A tyrosine on one strand of the copper chaperone PCu(A)C, from Alphaproteobacteria, meets two helices of an 89-residue minibinder at once, offering a ring to lean on and a hydroxyl for hydrogen bonding.

Target sequence: MNKVQLAAGLLGFSALTLSGCGESAPTEEVAPEAVPGLSVTDGRMVLAAVEGNPAAVYFNLAYDGDRGLALNRVAVEGAEDATFHQYGEMDFQVEMMEMSPSPLKKGTKLEFKPGSQHVMATGVSPDLKPGGTTEVTLIVSGGDKLSFPVEILAAGDAR

Starting binder: GRRRRMRRLQRAMRELARDARREARGSPYEPILRALAKALDELAEDPEPADEVVDAVISDFIVIMEKDPELLRRLSRRVRELFRARRAL

A model of the two together, with the target as the first chain:
């Protein structure tokens, strides 16, 4: 009973149980979905000042994983569609333009912020109200997903 | 300095608000344009306007202008001036 197997079993059992490692495959239902090395902070959604216009989602993203990925798609719970956009200036006017997938390699940091690249959410449910929360899901190449919560702000509530 | 850039931003907000009210008369977007103009006046009086609020107003103008070519022609320069003044901060 003092053998390495027993000690490893006890340590393995205790470590696995006590560490509560997000578990190798504890059910996907228990642990949030994740993309190793990908993290998001400061997520918020700002509703349009004009009802029926798109909402904007902002956040900071960092990736330090070893695989080269691409940030392909985004979804917002309570919106019919969501896409990555950036501003451009063409013909002396400002436009919002859909972005190509952003590369993610070790050390990548992306800011999705006002006046810059961001998510536009269209077909926003009236159930999404200031002071509430919803969930944003990033989909990377290969189909893996990362979900994170965002606070919902009115256009006048930011700050 | 920052005070000069803030005054430029505030002027851009007020100029766009004035133009939006002019264009609101007779427009199918009249209630929206008047609401946006009011929001701009309030932002222009705010010593520290929130970036998200300014961006929401700019975005709303762009969406409307994409739907209405006449508003695009009449408002696009002012929206661009506001966008650039905001980025200069």
């Amino acid at each position: 009973m003092n053998k390495v197997q027993l000690a490893a079993g006890l340590l393995g059992f205790s470590a696995l149980t006590l560490s509560g490692c997000g578990e190798s495959a504890p059910t996907e239902e228990v642990a949030p979905e994740a993309v190793p090395g990908l993290s998001v902070t400061d997520g918020r959604m700002v509703l349009a000042a004009v009802e029926g216009n798109p909402a904007a989602v902002y956040f900071n993203l960092a990736y330090d994983g070893d695989r080269g990925l691409a940030l392909n798609r985004v979804a917002v719970e309570g919106a019919e569609d969501a896409t990555f956009h950036q501003y451009g200036e063409m013909d002396f006017q400002v436009e919002m333009m859909e972005m190509s997938p952003s590369p993610l390699k070790k050390g990548t940091k992306l800011e999705f912020k006002p006046g810059s690249q961001h998510v536009m959410a269209t077909g926003v449910s009236p159930d999404l109200k200031p002071g509430g929360t919803t969930e944003v899901t990033l989909i990377v190449s290969g189909g893996d997903k990362l979900s994170f919560p965002v606070e919902i702000l009115a256009a006048g509530d930011a700050r | 300095g920052r005070r000069r850039r803030m005054r430029r931003l505030q002027r851009a907000m007020r100029e766009l608000a004035r133009d939006a009210r002019r264009e609101a008369r007779g427009s199918p977007y009249e209630p929206i344009l008047r609401a946006l103009a009011k929001a701009l006046d309030e932002l222009a009086e705010d010593p520290e306007p929130a970036d998200e609020v300014v961006d929401a107003v700019i975005s709303d103008f762009i969406v409307i202008m994409e739907k209405d070519p006449e508003l695009l022609r009449r408002l696009s320069r002012r929206v661009r001036e506001l966008f650039r003044a905001r980025r200069a901060l």

This tyrosine is the target's Y87. Binder helices 3 and 4 cover it and the nearby strands and loops, while helix 2 reaches the target's V50. However plausible, the structures and binding effects described here are computed, not measured.

The first candidate is P49A+F83W. The binder's P49 lies in a loop without lasting target contact, while F83 in helix 4 rests against the target's Y87, E89 and V94. The pair is predicted to bind far worse than the start. No reliable complex emerges, and this pairing alone cannot apportion the blame.

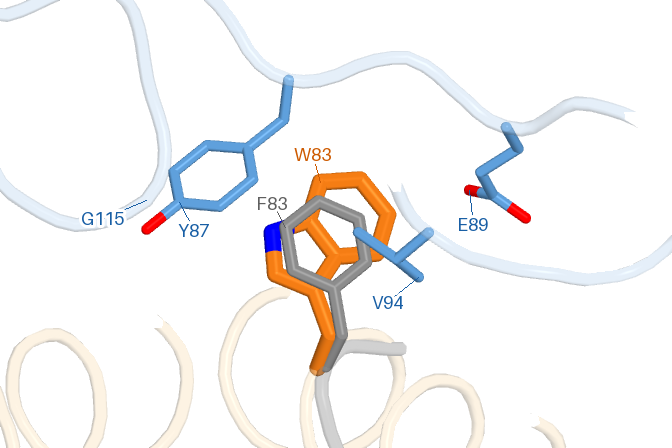
F83W laid onto the earlier pose, with the old side chain gray, the new one orange and target Y87, E89, V94 and G115 blue. Here and below, any dashes link polar atoms that lie close in one sampled model; the text follows the consensus of the predictions, so the two can differ.

In D55P+R87E, the helix 3 aspartate being replaced hydrogen-bonds to the target's Y58, Y87 and G115 backbone; the helix 4 arginine only grazes target E89. Predicted binding is far worse, and the binder's placement becomes uncertain. Proline cannot make those bonds and tends to break helices, making it the likelier culprit.

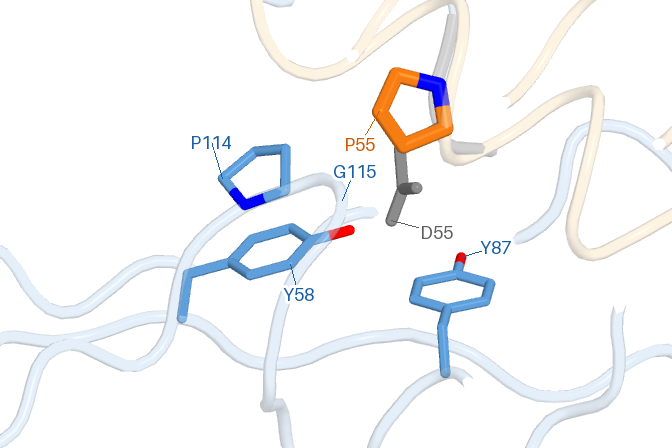
D55P laid onto the earlier pose, beside target Y58, Y87, P114 and G115.

I32F+V63T alters a helix 2 contact with target V50 and a helix 3 contact with target N53 and P54. This candidate is predicted to bind about as well as the start and is not kept. Both new residues retain their partners, suggesting some latitude in size at 32 and polarity at 63.

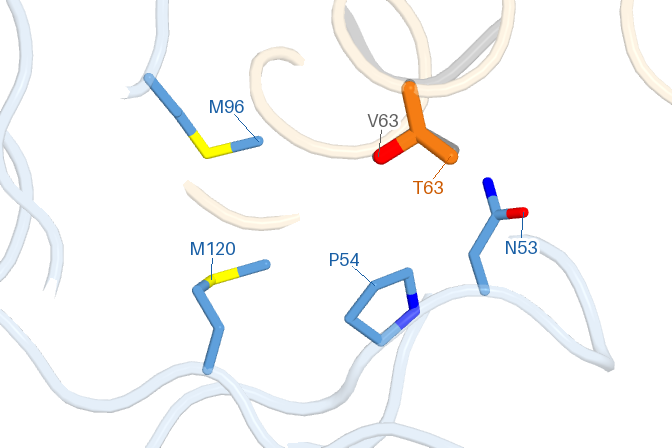
V63T near target N53, P54, M96 and M120.

E52Y replaces a helix 3 glutamate that forms a salt bridge with target R44 and lies against V46, Y58 and P114. It is predicted to bind worse. No dependable pose results, probably because a bulky, neutral ring cannot supply the charge pair.

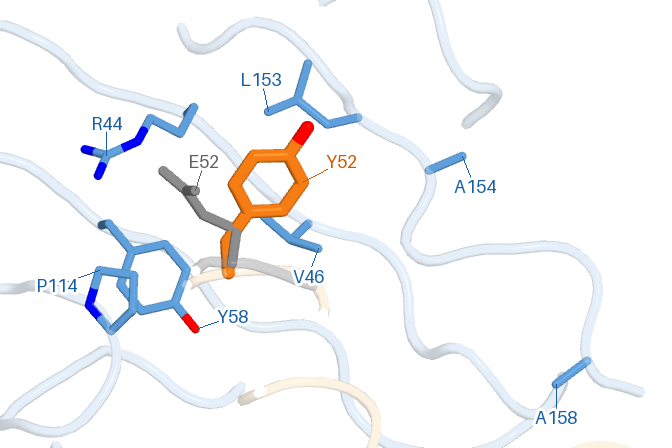
E52Y among target R44, V46, Y58 and P114.

E52S+A56V+E66L changes the same glutamate and two more helix 3 residues: A56, which brushes target V46 and A155, and E66, which brushes target M96. The trio is predicted to bind far worse. Its contacts cannot be assigned; losing the salt bridge plausibly contributes, though the other replacements may add harm.

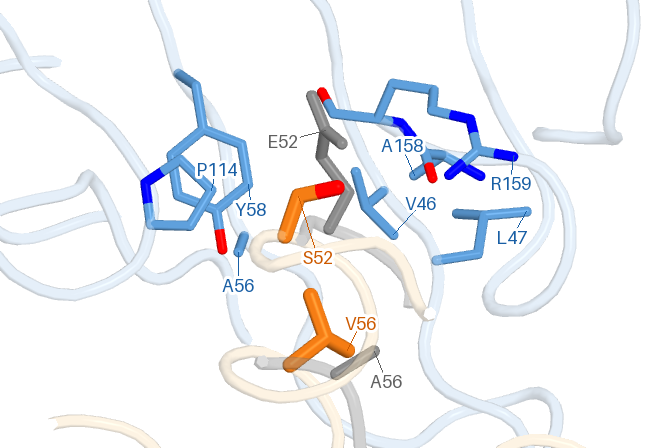
The binder's E52S+A56V near target V46, Y58, P114 and A158.

F83W on its own enlarges the ring that meets target Y87, E89 and V94. The prediction is for worse binding, with no trustworthy pose. Tryptophan may fit this surface poorly, and the steeper fall of P49A+F83W suggests that P49A adds a cost there.

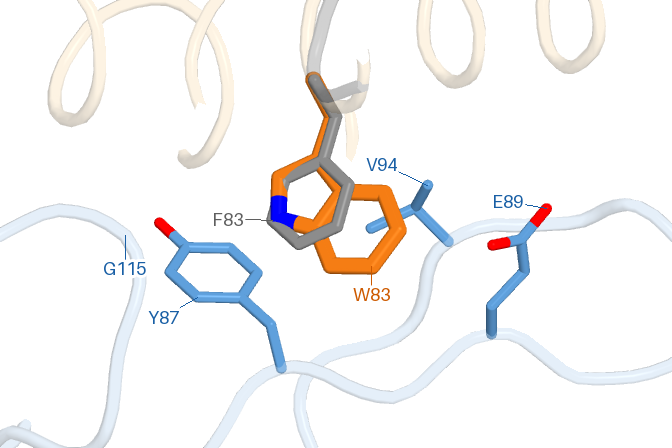
F83W beside target Y87, E89, V94 and G115.

D60V+R80V places valines in helices 3 and 4. The binder's D60 hydrogen-bonds to target N53 and the backbone of A49 and V50, while its R80 lies along target F92 and V94. This candidate is predicted to bind far worse and finds no clear placement. Valine's side chain cannot make the aspartate's bonds, a likely cause, although neither replacement is tested alone.

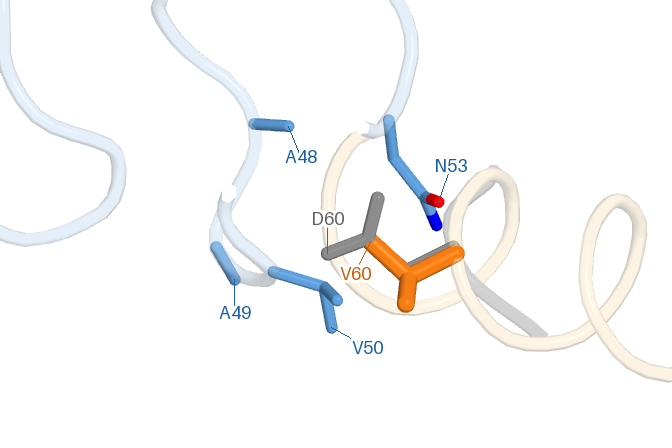
D60V laid onto the earlier pose, with target A48, A49, V50 and N53.

D51Y changes a helix 3 aspartate that sits against target P114. The result is predicted to bind far worse. There is no reliable pose, and the one original contact does not explain so large a loss.

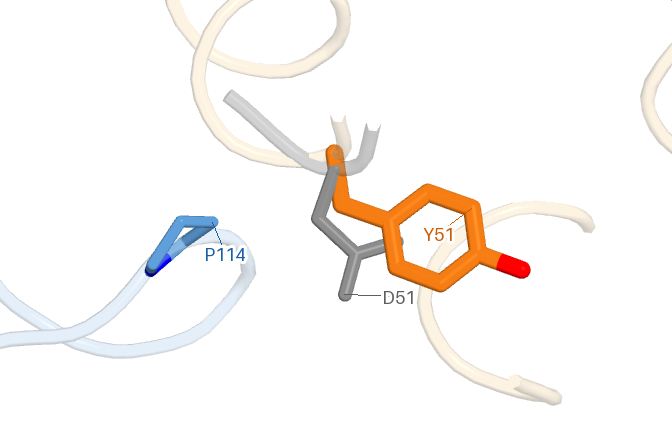
D51Y next to target P114.

V53A trims a helix 3 side chain that touches target A155 and G156. It is predicted to bind better and becomes the best design so far. Alanine only skims A155, so the smaller residue may let the helix settle more comfortably.

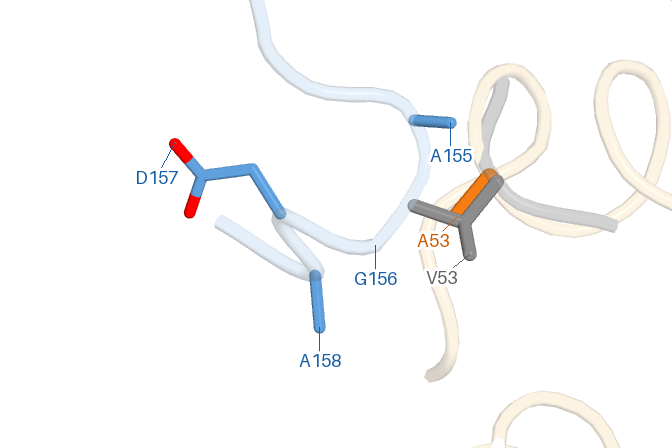
V53A facing target A155, G156, D157 and A158.

On that background comes I32A+R80L. The binder's I32 touches target V50, and its R80 now forms a salt bridge with target E89 besides meeting F92 and V94. The pair is predicted to bind far better and is carried forward. Alanine still reaches V50, leucine lies against E89 and F92, and the binder's A50 gains contact with target R159. The salt bridge at 80 appears dispensable, but either replacement could drive the gain.

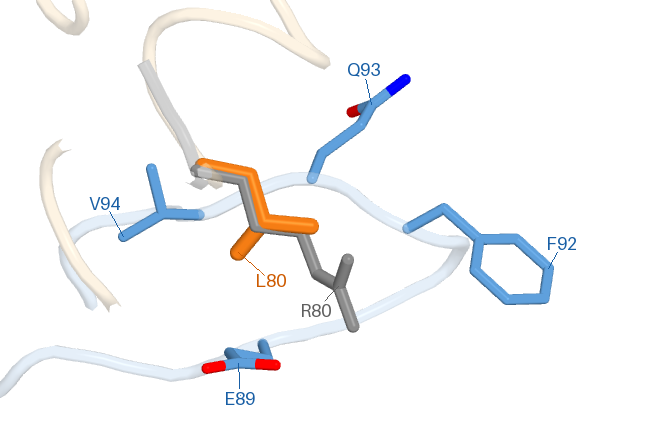
R80L with target E89, F92, Q93 and V94.

S76G+R86F changes two helix 4 residues that are at this stage only lightly engaged, the serine with target F92 and Q93, the arginine with target P114 and G115. Predicted to bind better, this becomes the best design so far. Glycine grazes F92, while phenylalanine settles onto P114 and G115. The binder's R87 also gains a hydrogen bond to the G115 backbone, and its L80 reaches Q93. Aromatic rings pair well with proline, which may explain the gain, though S76G could share in it.

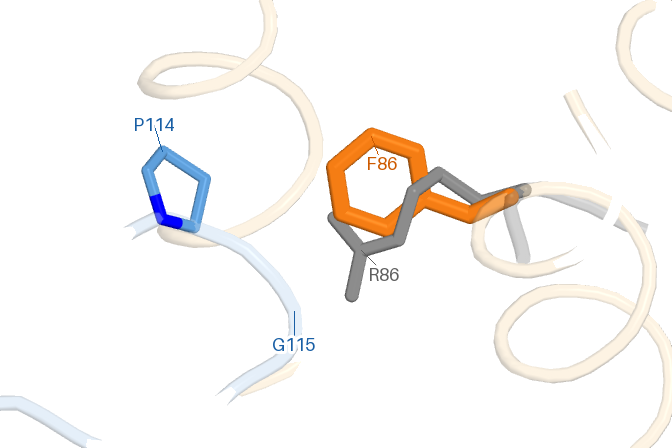
R86F beside target P114 and G115.

A35I+E52D+L72R spans three helices. The binder's A35 has no lasting contact, its E52 pairs with target R44 and touches V46, Y58, P114 and A158, and its L72 meets target Q93. The combination is predicted to bind better, and all three replacements are kept. Isoleucine brushes target A49, and arginine stays on Q93. Aspartate preserves the salt bridge but trades P114 for target R159, with which it forms a backbone-to-backbone hydrogen bond. Meanwhile the binder's E48 loses its bond to R159, and its F83 leaves target E89. The shorter acid may suit the target's chain end, but its effect is not isolated.

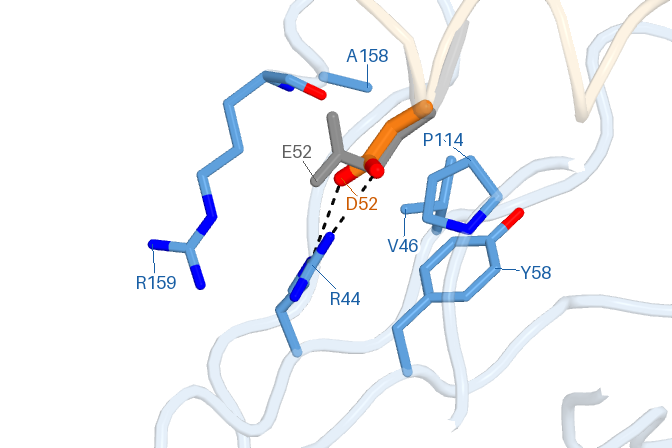
E52D among target R44, V46, Y58, P114, A158 and R159.

I62M+F83W alters two residues that both lean on target Y87 and V94, with I62, in helix 3, also covering target E95 and M96. The candidate is predicted to bind worse. Tryptophan adds a hydrogen bond to the target's G115 backbone, but methionine loses Y87, and the binder's S59 and R87 no longer nestle against M96 and G115, respectively. With the earlier F83W results, this suggests a cluster that is sensitive to shape.

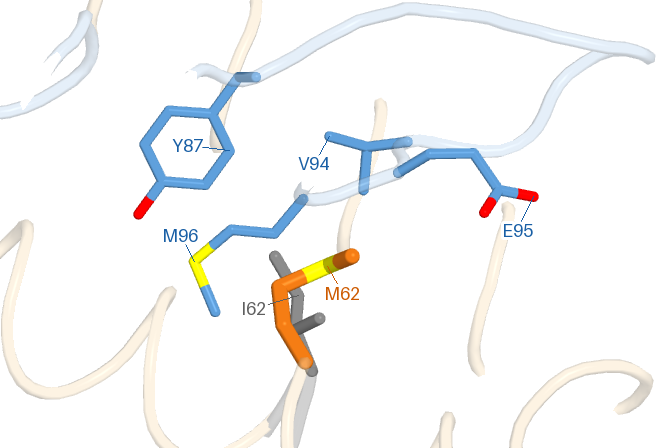
I62M with target Y87, V94, E95 and M96.

In D52E+E66F+F86D, the outgoing aspartate engages target R44 and R159, the glutamate grazes target M96, and the phenylalanine covers target P114 and G115. Binding is predicted to be worse. The binder's E52 keeps the salt bridge but exchanges target A158 and R159 for P114, and neither its F66 nor its D86 holds a steady contact. Uncovering the target's proline loop is one plausible cost, and releasing its chain end another.

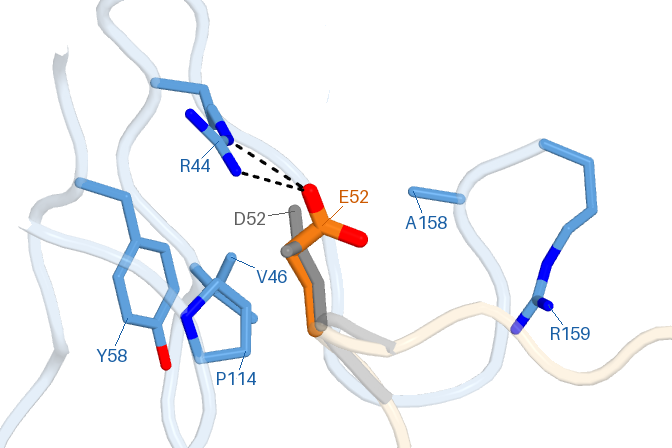
D52E near target R44, P114, A158 and R159.

L36W+R72L changes a helix 2 contact with target V50 and a helix 4 contact with target Q93. This pair is predicted to bind far worse. Both contacts survive, yet the binder's A50 and D52 lose hold of target R159. Since leucine at 72 serves in earlier best designs, suspicion falls on the tryptophan, whose bulk may shift the binder.

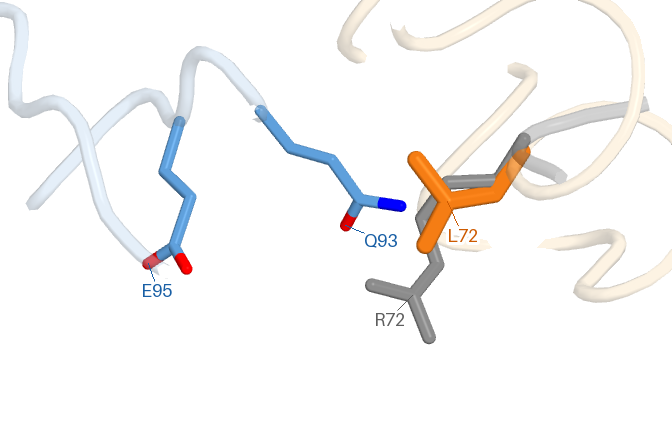
R72L beside target Q93 and E95.

D52E+D60E+R72A lengthens the acids that face target R44 and the target's A49 to N53 loop, and shortens the residue on target Q93. Predicted binding is essentially unchanged, so the best design so far stands. The binder's E52 keeps its salt bridge though losing target R159, its E60 keeps the loop hydrogen bonds, and its A72 bonds to Q93 through the backbone. The acidic group seems to matter more than its exact reach.

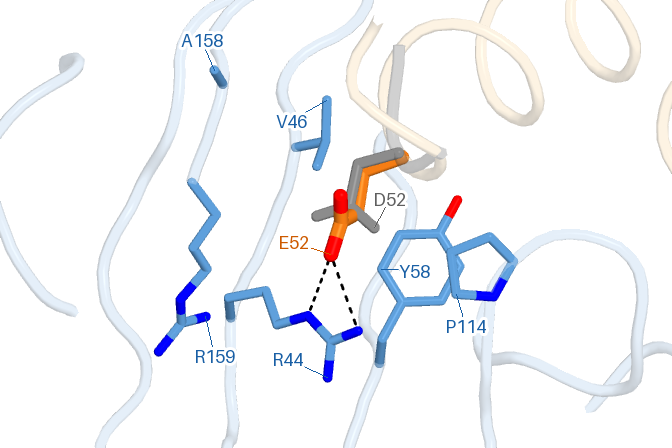
D52E with target R44, V46, Y58, P114 and R159.

D55N+I58L acts on helix 3, where the aspartate bonds to target Y58, Y87 and G115, and the isoleucine just reaches Y87. The candidate is predicted to bind about equally well and is not adopted. Asparagine preserves those hydrogen bonds and leucine sits more fully on Y87, suggesting that position 55 depends on hydrogen bonding more than on charge.

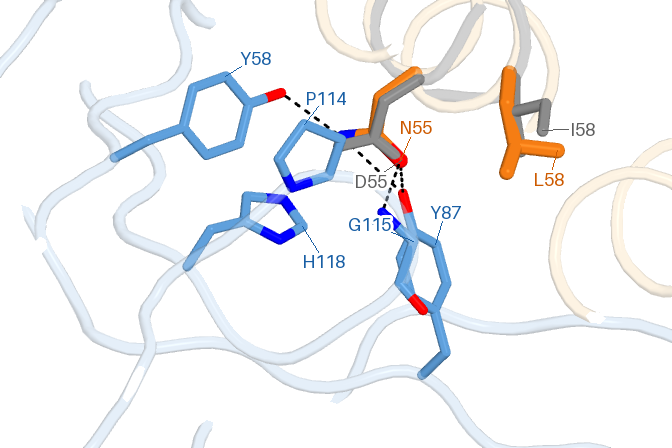
D55N+I58L near target Y58, Y87, P114, G115 and H118.

The best design overall carries I32A+A35I+E52D+V53A+L72R+S76G+R80L+R86F and is predicted to bind far better than the start, with a confidently modelled interface.

Final binder: GRRRRMRRLQRAMRELARDARREARGSPYEPALRILAKALDELAEDPEPADDAVDAVISDFIVIMEKDPELRRRLGRRVLELFRAFRAL

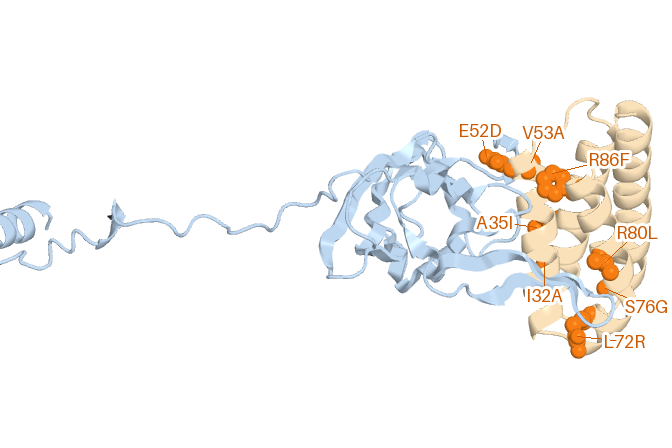
The final complex, with the target pale blue, the binder pale orange and the side chains that differ from the start as orange spheres.

For this target, the predictions favor polar anchors along binder helix 3: an acid at 52 for target R44, aspartate or asparagine at 55 for target Y58, Y87 and G115, and an acid at 60 for the target's A49 to N53 loop. Around them they favor well-fitted nonpolar side chains: isoleucine at 62 and phenylalanine at 83 over target Y87 and V94, and a small alanine at 53 beside target A155. Alanine at 32 on target V50, leucine at 80 on target F92 and phenylalanine at 86 on target P114 are also favored, though only as parts of combined replacements. The predictions argue against tyrosine at binder positions 51 or 52 and tryptophan at 83, and, less directly, against tryptophan at 36, proline at 55, valine at 60 and aspartate at 86.